An arginine in the middle of one target helix gave this site its character: three binder residues met it at once, two through charge and one through a nonpolar side chain. The target was an HMG box domain-containing protein from the fungus Diversispora epigaea, and the binder was a nanobody. HMG boxes are best known as DNA-binding folds. No affinity was ever measured for these binders; the structures and the verdicts on binding alike were computed predictions.

The target sequence: MNSFDTLLANINRNNIHPPPEIEEVLNFFNSKKPMRDYNRCHTYKIFRYSVAKECKRIGEFNAILIGRTTNHLWNTSTSQEKAEYFNLAQRLYKKNKIYPTRRSSERKSITTVI
The starting nanobody: QVKLEESGGGLVQAGGSLRLSCAASGSTSSIDDMGWFRQAPGKEREFVADIDLVDGSTYYADSVKGRFTIYRDNYKNTVYLQMNSLKPEDTAVYYCNAFVLVEGEDYWGQGTQVTVSS

A model of the two together, with the target as the first chain:
């Protein structure tokens, strides 16, 4: 039995596309200390969050298996589906600029591997 | 549960190099990212570098790009931070971090002191 094929067969793509609401991602990004830096909330990381949430619903917690599944689902996503995640990432970046002071000065890296 | 152990800190002159190590143990198969943060006296903890253990992508704070390199051991749950061209402003306690996405949890080491003298 192939764990990857079993996990993939149980995934409901409707729980991954369209992206989650911006408030859900903001709450996840900002709820832990020290900070979920906005630098960790780029397009691919938001997508992986959505896939991990669906895997958790199914009962799968293995990061390597979830990561393989995430890569597969990203690579088989349409250009429009990918653009929706990119749009969400850009809106999150703009929203974080509204929260001044005491923020970490780290600038983030932009993911280029996706 | 994940436990992290840092090593490799010390005293070094400006322009010098150090390599930090962080070994993860426990439930390591659930770790998505490992990375480094640092905290200088009187300052808030700040991001330094991160490596995605699933796809190998690396991320750096602007202040360390080109001088620091994060990488992993392919056969161990260990990440390294190679720190070159060190400056006095790099002086801080360096903390290893591991992130478990399905839990939404960060795990932290105890820290290792890096002191860069002028």
């Amino acid at each position: 039995m192939n764990s990857f094929d079993t996990l993939l067969a149980n995934i409901n793509r409707n729980n991954i596309h369209p992206p989650p609401e911006i408030e859900e991602v903001l709450n996840f990004f900002n709820s832990k200390k020290p900070m979920r830096d906005y630098n960790r909330c780029h397009t691919y990381k938001i997508f992986r969050y959505s896939v991990a949430k669906e895997c958790k619903r199914i009962g799968e917690f293995n990061a390597i298996l979830i990561g393989r599944t995430t890569n597969h689902l990203w690579n088989t996503s349409t250009s429009q589906e990918k653009a929706e995640y990119f749009n969400l990432a850009q809106r999150l970046y703009k929203k974080n600029k509204i929260y001044p002071t005491r923020r970490s000065s780290e600038r983030k890296s932009i993911t280029t591997v996706i | 549960q994940v436990k992290l152990e840092e090593s490799g800190g010390g005293l070094v002159q400006a322009g010098g190099s150090l390599r930090l190590s962080c070994a993860a143990s426990g439930s390591t198969s659930s770790i998505d990212d490992m990375g480094w943060f640092r905290q200088a006296p009187g300052k808030e903890r700040e991001f330094v570098a991160d490596i995605d253990l699933v796809d190998g992508s690396t991320y750096y704070a602007d202040s360390v790009k080109g001088r620091f390199t994060i990488y992993r051991d392919n056969y161990k749950n260990t990440v390294y931070l190679q720190m070159n061209s060190l400056k006095p402003e790099d002086t801080a306690v360096y903390y290893c971090n591991a992130f478990v996405l399905v839990e939404g949890e960060d795990y932290w080491g105890q820290g290792t002191q890096v002191t860069v003298s002028s």

Numbering ran sequentially along each chain as shown, not by an antibody scheme. The arginine was target R48. In the starting model, binder D32 in CDR1 and D52 in CDR2 formed salt bridges with it, and L101 in CDR3 lay against it. Around it the target offered more positive charge (K45, K56, R36, R40) interleaved with nonpolar or aromatic surface (F28, P34, Y49, A52, F61). The binder answered with acids in all three loops and a nonpolar stretch in CDR3, where F99 covered F28 and R36 and V102 covered A52 and F61. This design was the first baseline.

The first step was D33->P, in CDR1. Binder D33 had formed a salt bridge with target K45. Applied to this binder, D33->P was predicted to be detrimental to binding the target, by a plain margin, so the baseline kept D33. The model gave no trustworthy placement for P33, so its new contacts were unknown. One likely reason was proline's rigid ring, which limits the shapes a loop can take.

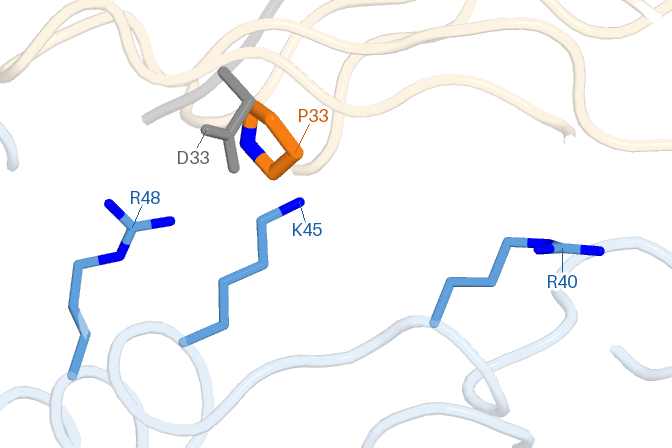
Binder D33->P, with the old side chain in gray, the new one in orange and target residues R40, K45 and R48 in blue. Here and below, any dashes link polar atoms that lie close in one sampled model; only those that persist from model to model count as bonds in the text.

The second step put a different residue at the same place, D33->Y, again replacing the acid that had paired with target K45. Binding to the target after D33->Y was predicted to be unchanged, tentatively, and the substitution was not carried forward. The position of Y33 could not be modelled reliably. Tyrosine has no negative charge to offer K45, so the lost salt bridge was perhaps offset by the larger aromatic side chain, though no contact was there to confirm it.

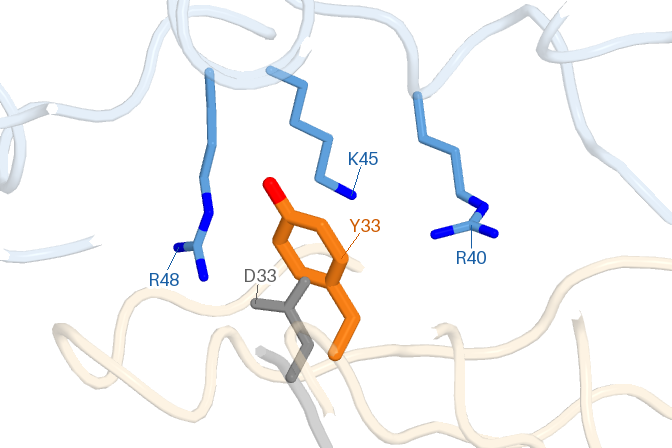
Binder D33->Y beside target residues R40, K45 and R48.

Next came V102->D, in CDR3. Binder V102 had rested its side chain on target A52 and F61, while its backbone hydrogen-bonded to K56. The binder with V102->D was expected to bind the target less avidly than the baseline, and V102 stayed. Where D102 would sit was left unresolved. The probable trouble was polarity: a charged side chain had taken the place of a nonpolar one beside A52 and F61, and the nearby positive charge of K56 evidently did not make up for it in the prediction.

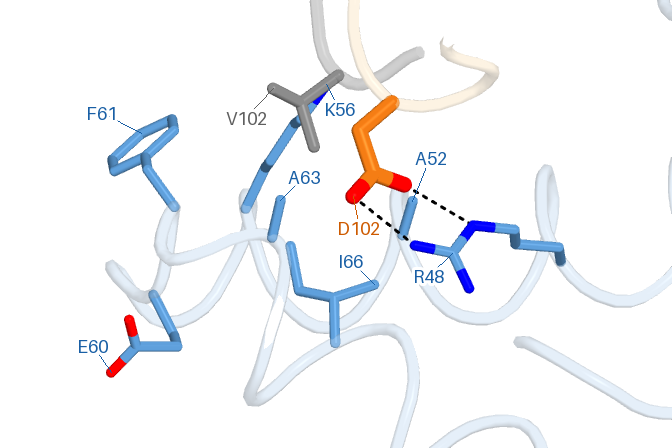
Binder V102->D, with target residues R48, A52, K56, E60, F61, A63 and I66.

The fourth step changed two CDR3 residues together, F99->Y/L101->N. Binder F99 had covered target F28 and R36, and L101 had touched F28, R48 and Y49. Applied to this binder, F99->Y/L101->N was predicted to be detrimental to binding the target, again plainly, and the baseline was unchanged. Neither new side chain could be placed with confidence. Both substitutions brought polar groups to a nonpolar patch around F28, a likely cause, but the pair did not show which of them mattered more.

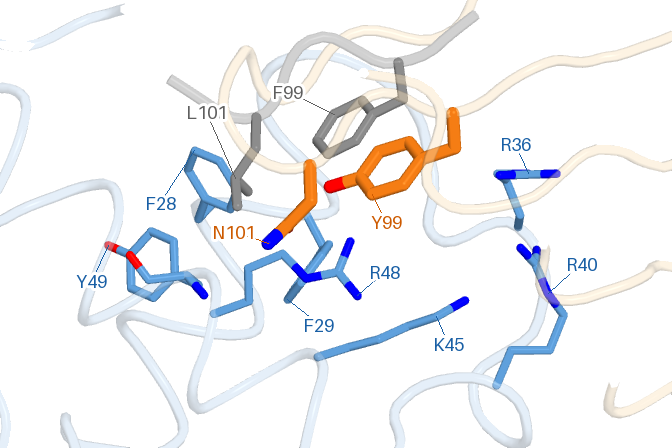
Binder F99->Y and L101->N, with target residues F28, F29, R36, R40, K45, R48 and Y49.

Then came S57->Y/L101->S. Binder S57, in CDR2, had no lasting contact with the target, while L101 still lay on target F28, R48 and Y49. Binding to the target after S57->Y/L101->S was predicted to be reduced, tentatively, and neither substitution was kept. The modelled positions of Y57 and S101 were too uncertain to read. Serine is small and polar and could not have replaced leucine's nonpolar surface, which may explain the drop, though a contribution from Y57 could not be excluded.

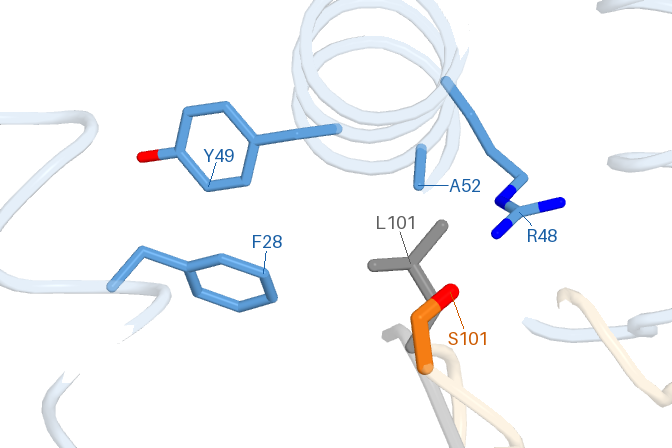
Binder L101->S, with target residues F28, R48, Y49 and A52.

The sixth step was D33->M/D106->N. Binder D33 had paired with target K45, and D106, in CDR3, had formed a salt bridge with target R36. The binder with D33->M/D106->N was expected to bind the target far more avidly than the baseline, and it became the new baseline. The whole pose shifted. M33 made only slight contact with K45, whereas the side chain of N106 hydrogen-bonded to the backbone of target K32 and lay against K33 and P34. Elsewhere, binder F37 now rested on R36, and N97 hydrogen-bonded to it. The neutral, polar amide of asparagine may have suited this new position, but the two substitutions were not separated.

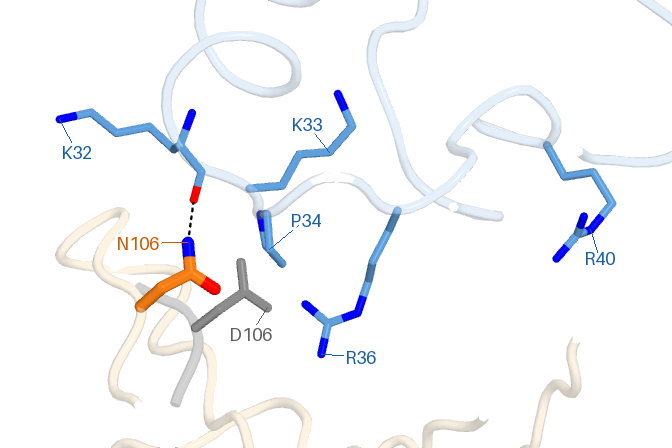
Binder D106->N, with target residues K32, K33, P34, R36 and R40.

On that baseline, F99->Y was applied alone. Binder F99 now sat against target F28 and K32. Applied to this binder, F99->Y was predicted to be strongly detrimental to binding the target, so F99 was retained. The pose shifted again: Y99 kept only light contact with F28 and K33, and binder W108 lost its place on target P34. The only chemical difference was a hydroxyl group, so the added polarity against F28 was the likeliest reason.

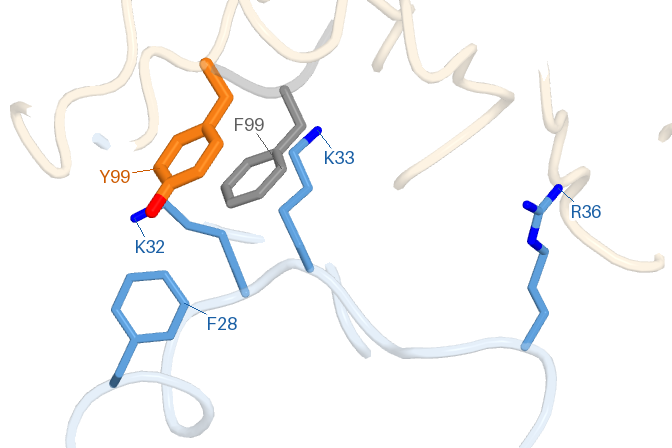
Binder F99->Y, with target residues F28, K32, K33 and R36.

The next step was D32->F/Y59->E. Binder D32 had formed a salt bridge with target R48, and Y59, in CDR2, had lain against target R40. Binding to the target after D32->F/Y59->E was predicted to be much reduced, tentatively, and both original residues stayed. No dependable position emerged for either F32 or E59. Phenylalanine is far bulkier than aspartate and may have disturbed CDR1, but the prediction did not show how the loss was shared between the two sites.

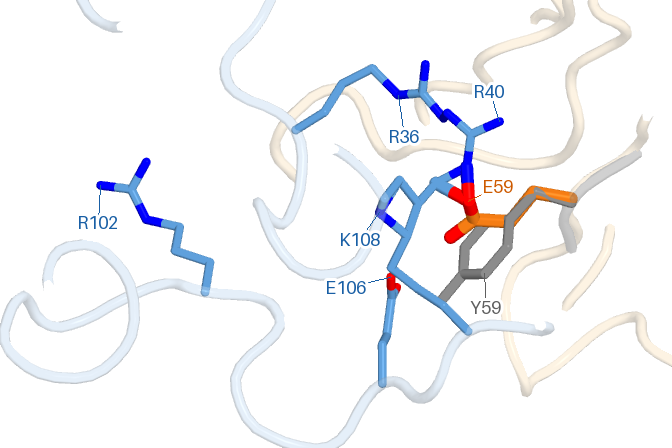
Binder Y59->E, with target residues R36, R40, R102, E106 and K108.

The ninth step was D32->S/D55->F. Binder D32 still held its salt bridge with target R48, while D55, in CDR2, made only passing contact with target Y44 and R48. The binder with D32->S/D55->F was expected to bind the target more avidly than the baseline, by a plain margin, and it became the new baseline. S32 touched R48 and A63 only lightly, but F55 spread over Y44, R48, G67 and N71. Binder V54 moved from R48 to I64, and V102 gained K56 and I66. In exchange, D52 lost its salt bridge with K45, and L101 lost Y49. The broad aromatic face of F55 probably helped, though D32->S came with it.

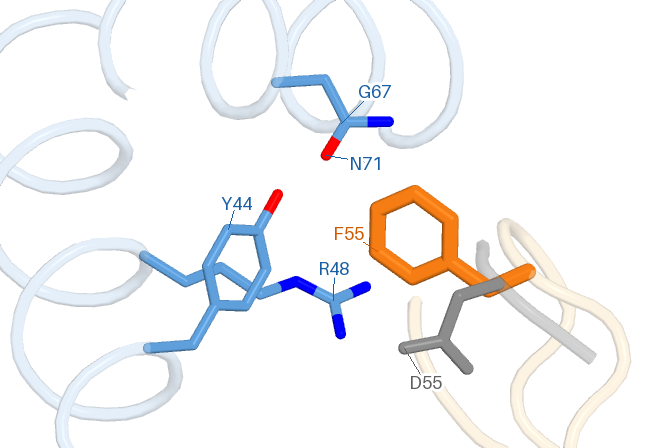
Binder D55->F, with target residues Y44, R48, G67 and N71.

L101->V followed, on its own. Binder L101 now touched target F28, R48 and A52. Applied to this binder, L101->V was predicted to be strongly detrimental to binding the target, and the leucine stayed. V101 could not be located reliably. Valine is nonpolar too, but smaller, so it probably filled less of the space between F28, R48 and A52.

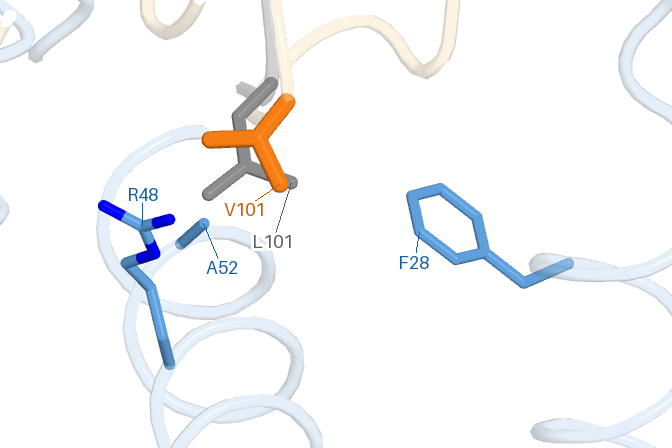
Binder L101->V, with target residues F28, R48 and A52.

The next step was S29->M/L101->F. The backbone of binder S29, in CDR1, hydrogen-bonded to the backbone of target A63, and L101 covered F28, R48 and A52. Binding to the target after S29->M/L101->F was predicted to be reduced, tentatively, and neither substitution was adopted. M29 kept the backbone bond to A63, and F101 reached more of the target than leucine had, adding F29 and Y49. Binder V102 also gained A52, while the backbone hydrogen bond from G104 to K32 disappeared. That one loss aside, the contacts did not explain the result.

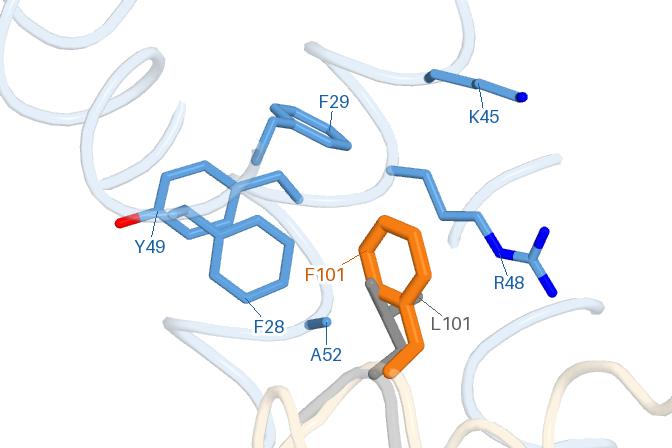
Binder L101->F, with target residues F28, F29, K45, R48, Y49 and A52.

L101->E then tested a charged residue in place of the same leucine, which had been resting on target F28, R48 and A52. The binder with L101->E was expected to bind the target less avidly than the baseline, and L101 was kept. E101 did form a salt bridge with R48, but its contacts with F28 and A52 were gone. Binder F37 and N97 both lost R36, and F55 lost R48; the one gain was Y59 against target E106. The new charge pair probably did not repay the lost nonpolar contact.

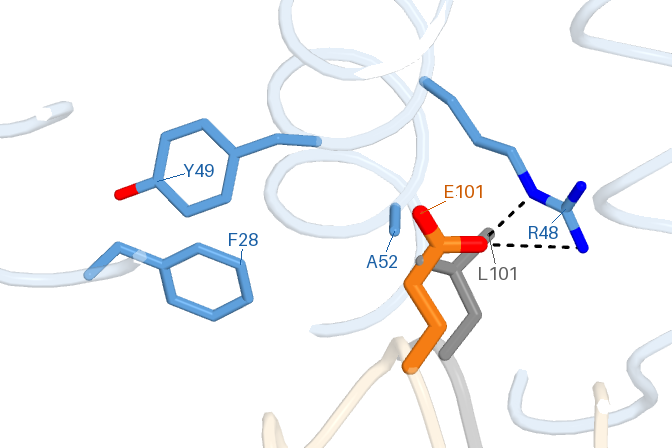
Binder L101->E, with target residues F28, R48, Y49 and A52.

In CDR1, the next step was S29->F/S30->W. Binder S29 held its backbone bond to target A63, and S30 lay against target F61. Applied to this binder, S29->F/S30->W was predicted to be strongly detrimental to binding the target, and both serines stayed. The model could not fix either new side chain in place. Two large aromatic groups had replaced two small residues, and crowding was the likely reason.

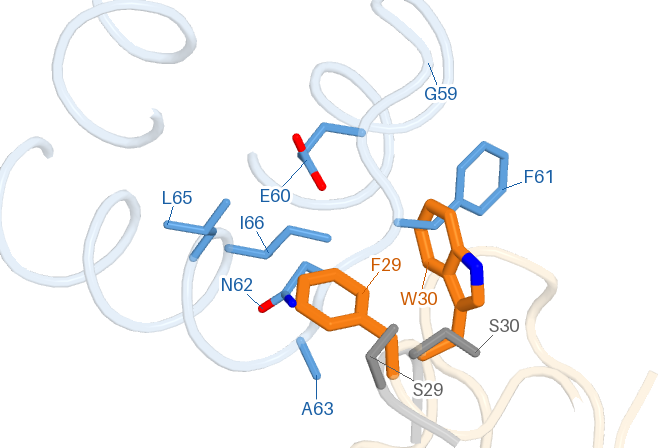
Binder S29->F and S30->W laid onto the earlier design's pose, with target residues G59, E60, F61, N62, A63, L65 and I66.

The next step returned to CDR3 with L101->M/G104->V. Binder L101 touched target F28, R48 and A52, and the backbone of G104 hydrogen-bonded to K32. Binding to the target after L101->M/G104->V was predicted to be greatly reduced, tentatively, and the baseline stood. The pose shifted, leaving M101 on Y44 and V104 without a lasting partner. Binder F37 lost P34 and R36, and F55 lost N71. Valine is bulkier than glycine and may have forced the change, but M101 could equally have been involved.

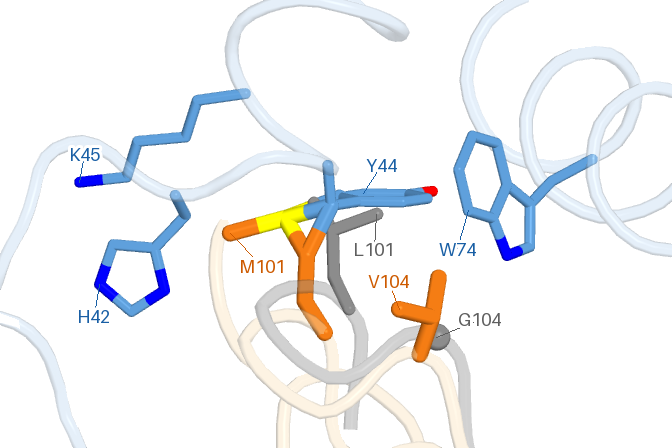
Binder L101->M and G104->V, with the old binder laid onto the new pose and target residues H42, Y44, K45 and W74.

M33->E came next, at the CDR1 position changed earlier. Binder M33 had only brushed target R36. The binder with M33->E was expected to bind the target more avidly than the baseline, by a plain margin, and E33 was carried forward. It formed a salt bridge with target K33. The likely reason was simple charge pairing, since a neutral side chain had been replaced by a negative one beside a lysine.

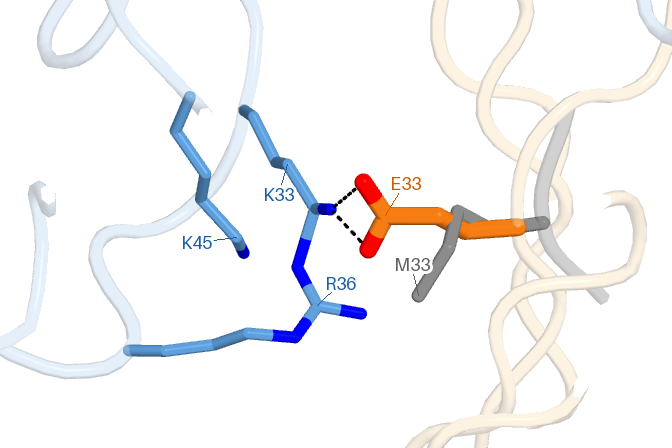
Binder M33->E, with target residues K33, R36 and K45.

The last step was E103->M, in CDR3. Binder E103 had formed a salt bridge with target K56 and also lain against F61. Applied to this binder, E103->M was predicted to be neutral for binding the target, and E103 stayed in the baseline. M103 still rested on both K56 and F61. Its nonpolar contact had perhaps made up for the lost charge pair.

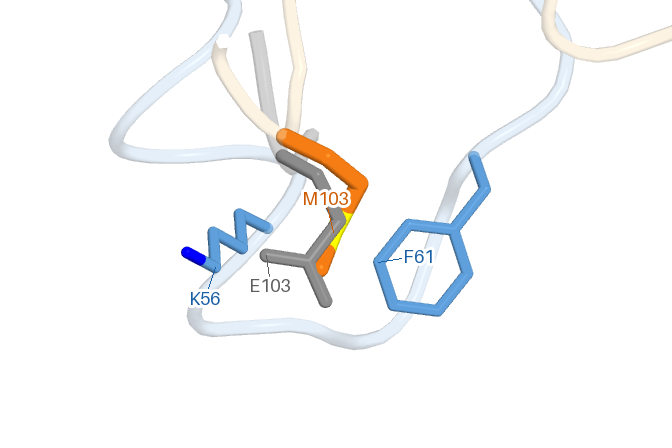
Binder E103->M, with target residues K56 and F61.

The best design was therefore the starting nanobody with D32->S, D33->E, D55->F and D106->N, predicted to bind far better than the start.

The final nanobody: QVKLEESGGGLVQAGGSLRLSCAASGSTSSISEMGWFRQAPGKEREFVADIDLVFGSTYYADSVKGRFTIYRDNYKNTVYLQMNSLKPEDTAVYYCNAFVLVEGENYWGQGTQVTVSS

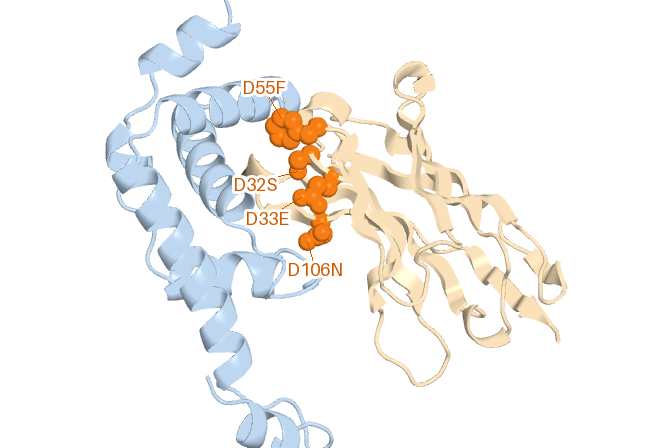
The whole final complex, with the target in pale blue, the binder in pale orange and the side chains that differ from the start as orange spheres.

Taken together, the predictions favored a nonpolar CDR3 core flanked by well-placed acids. Binder position 101 wanted leucine: valine and glutamate each lost ground alone, and asparagine, serine, phenylalanine and methionine did so in company with other changes. Position 99 wanted phenylalanine, without even a tyrosine's hydroxyl, against target F28, K32 and K33. Position 102 favored a nonpolar side chain near F61 and I66, and aspartate there was to be avoided.

Charge paid only where it met a partner. At position 33, glutamate paired with target K33 and improved on methionine, while proline was disfavored and tyrosine made no difference to the original design. D52 with R48 and D50 with R36 were salt bridges worth keeping, though neither acid was tested. At 103, either glutamate or methionine seemed acceptable.

Phenylalanine at 55, over Y44, R48, G67 and N71, and asparagine at 106, bonded to the backbone of K32, both looked favorable, with the caution that each arrived alongside another substitution. Small residues were the safer choice at 29 and 30, where a pair of large aromatics fared badly, and glycine at 104 was best left alone. One untested weakness remained: binder K65 sat close to target R40, like charge facing like.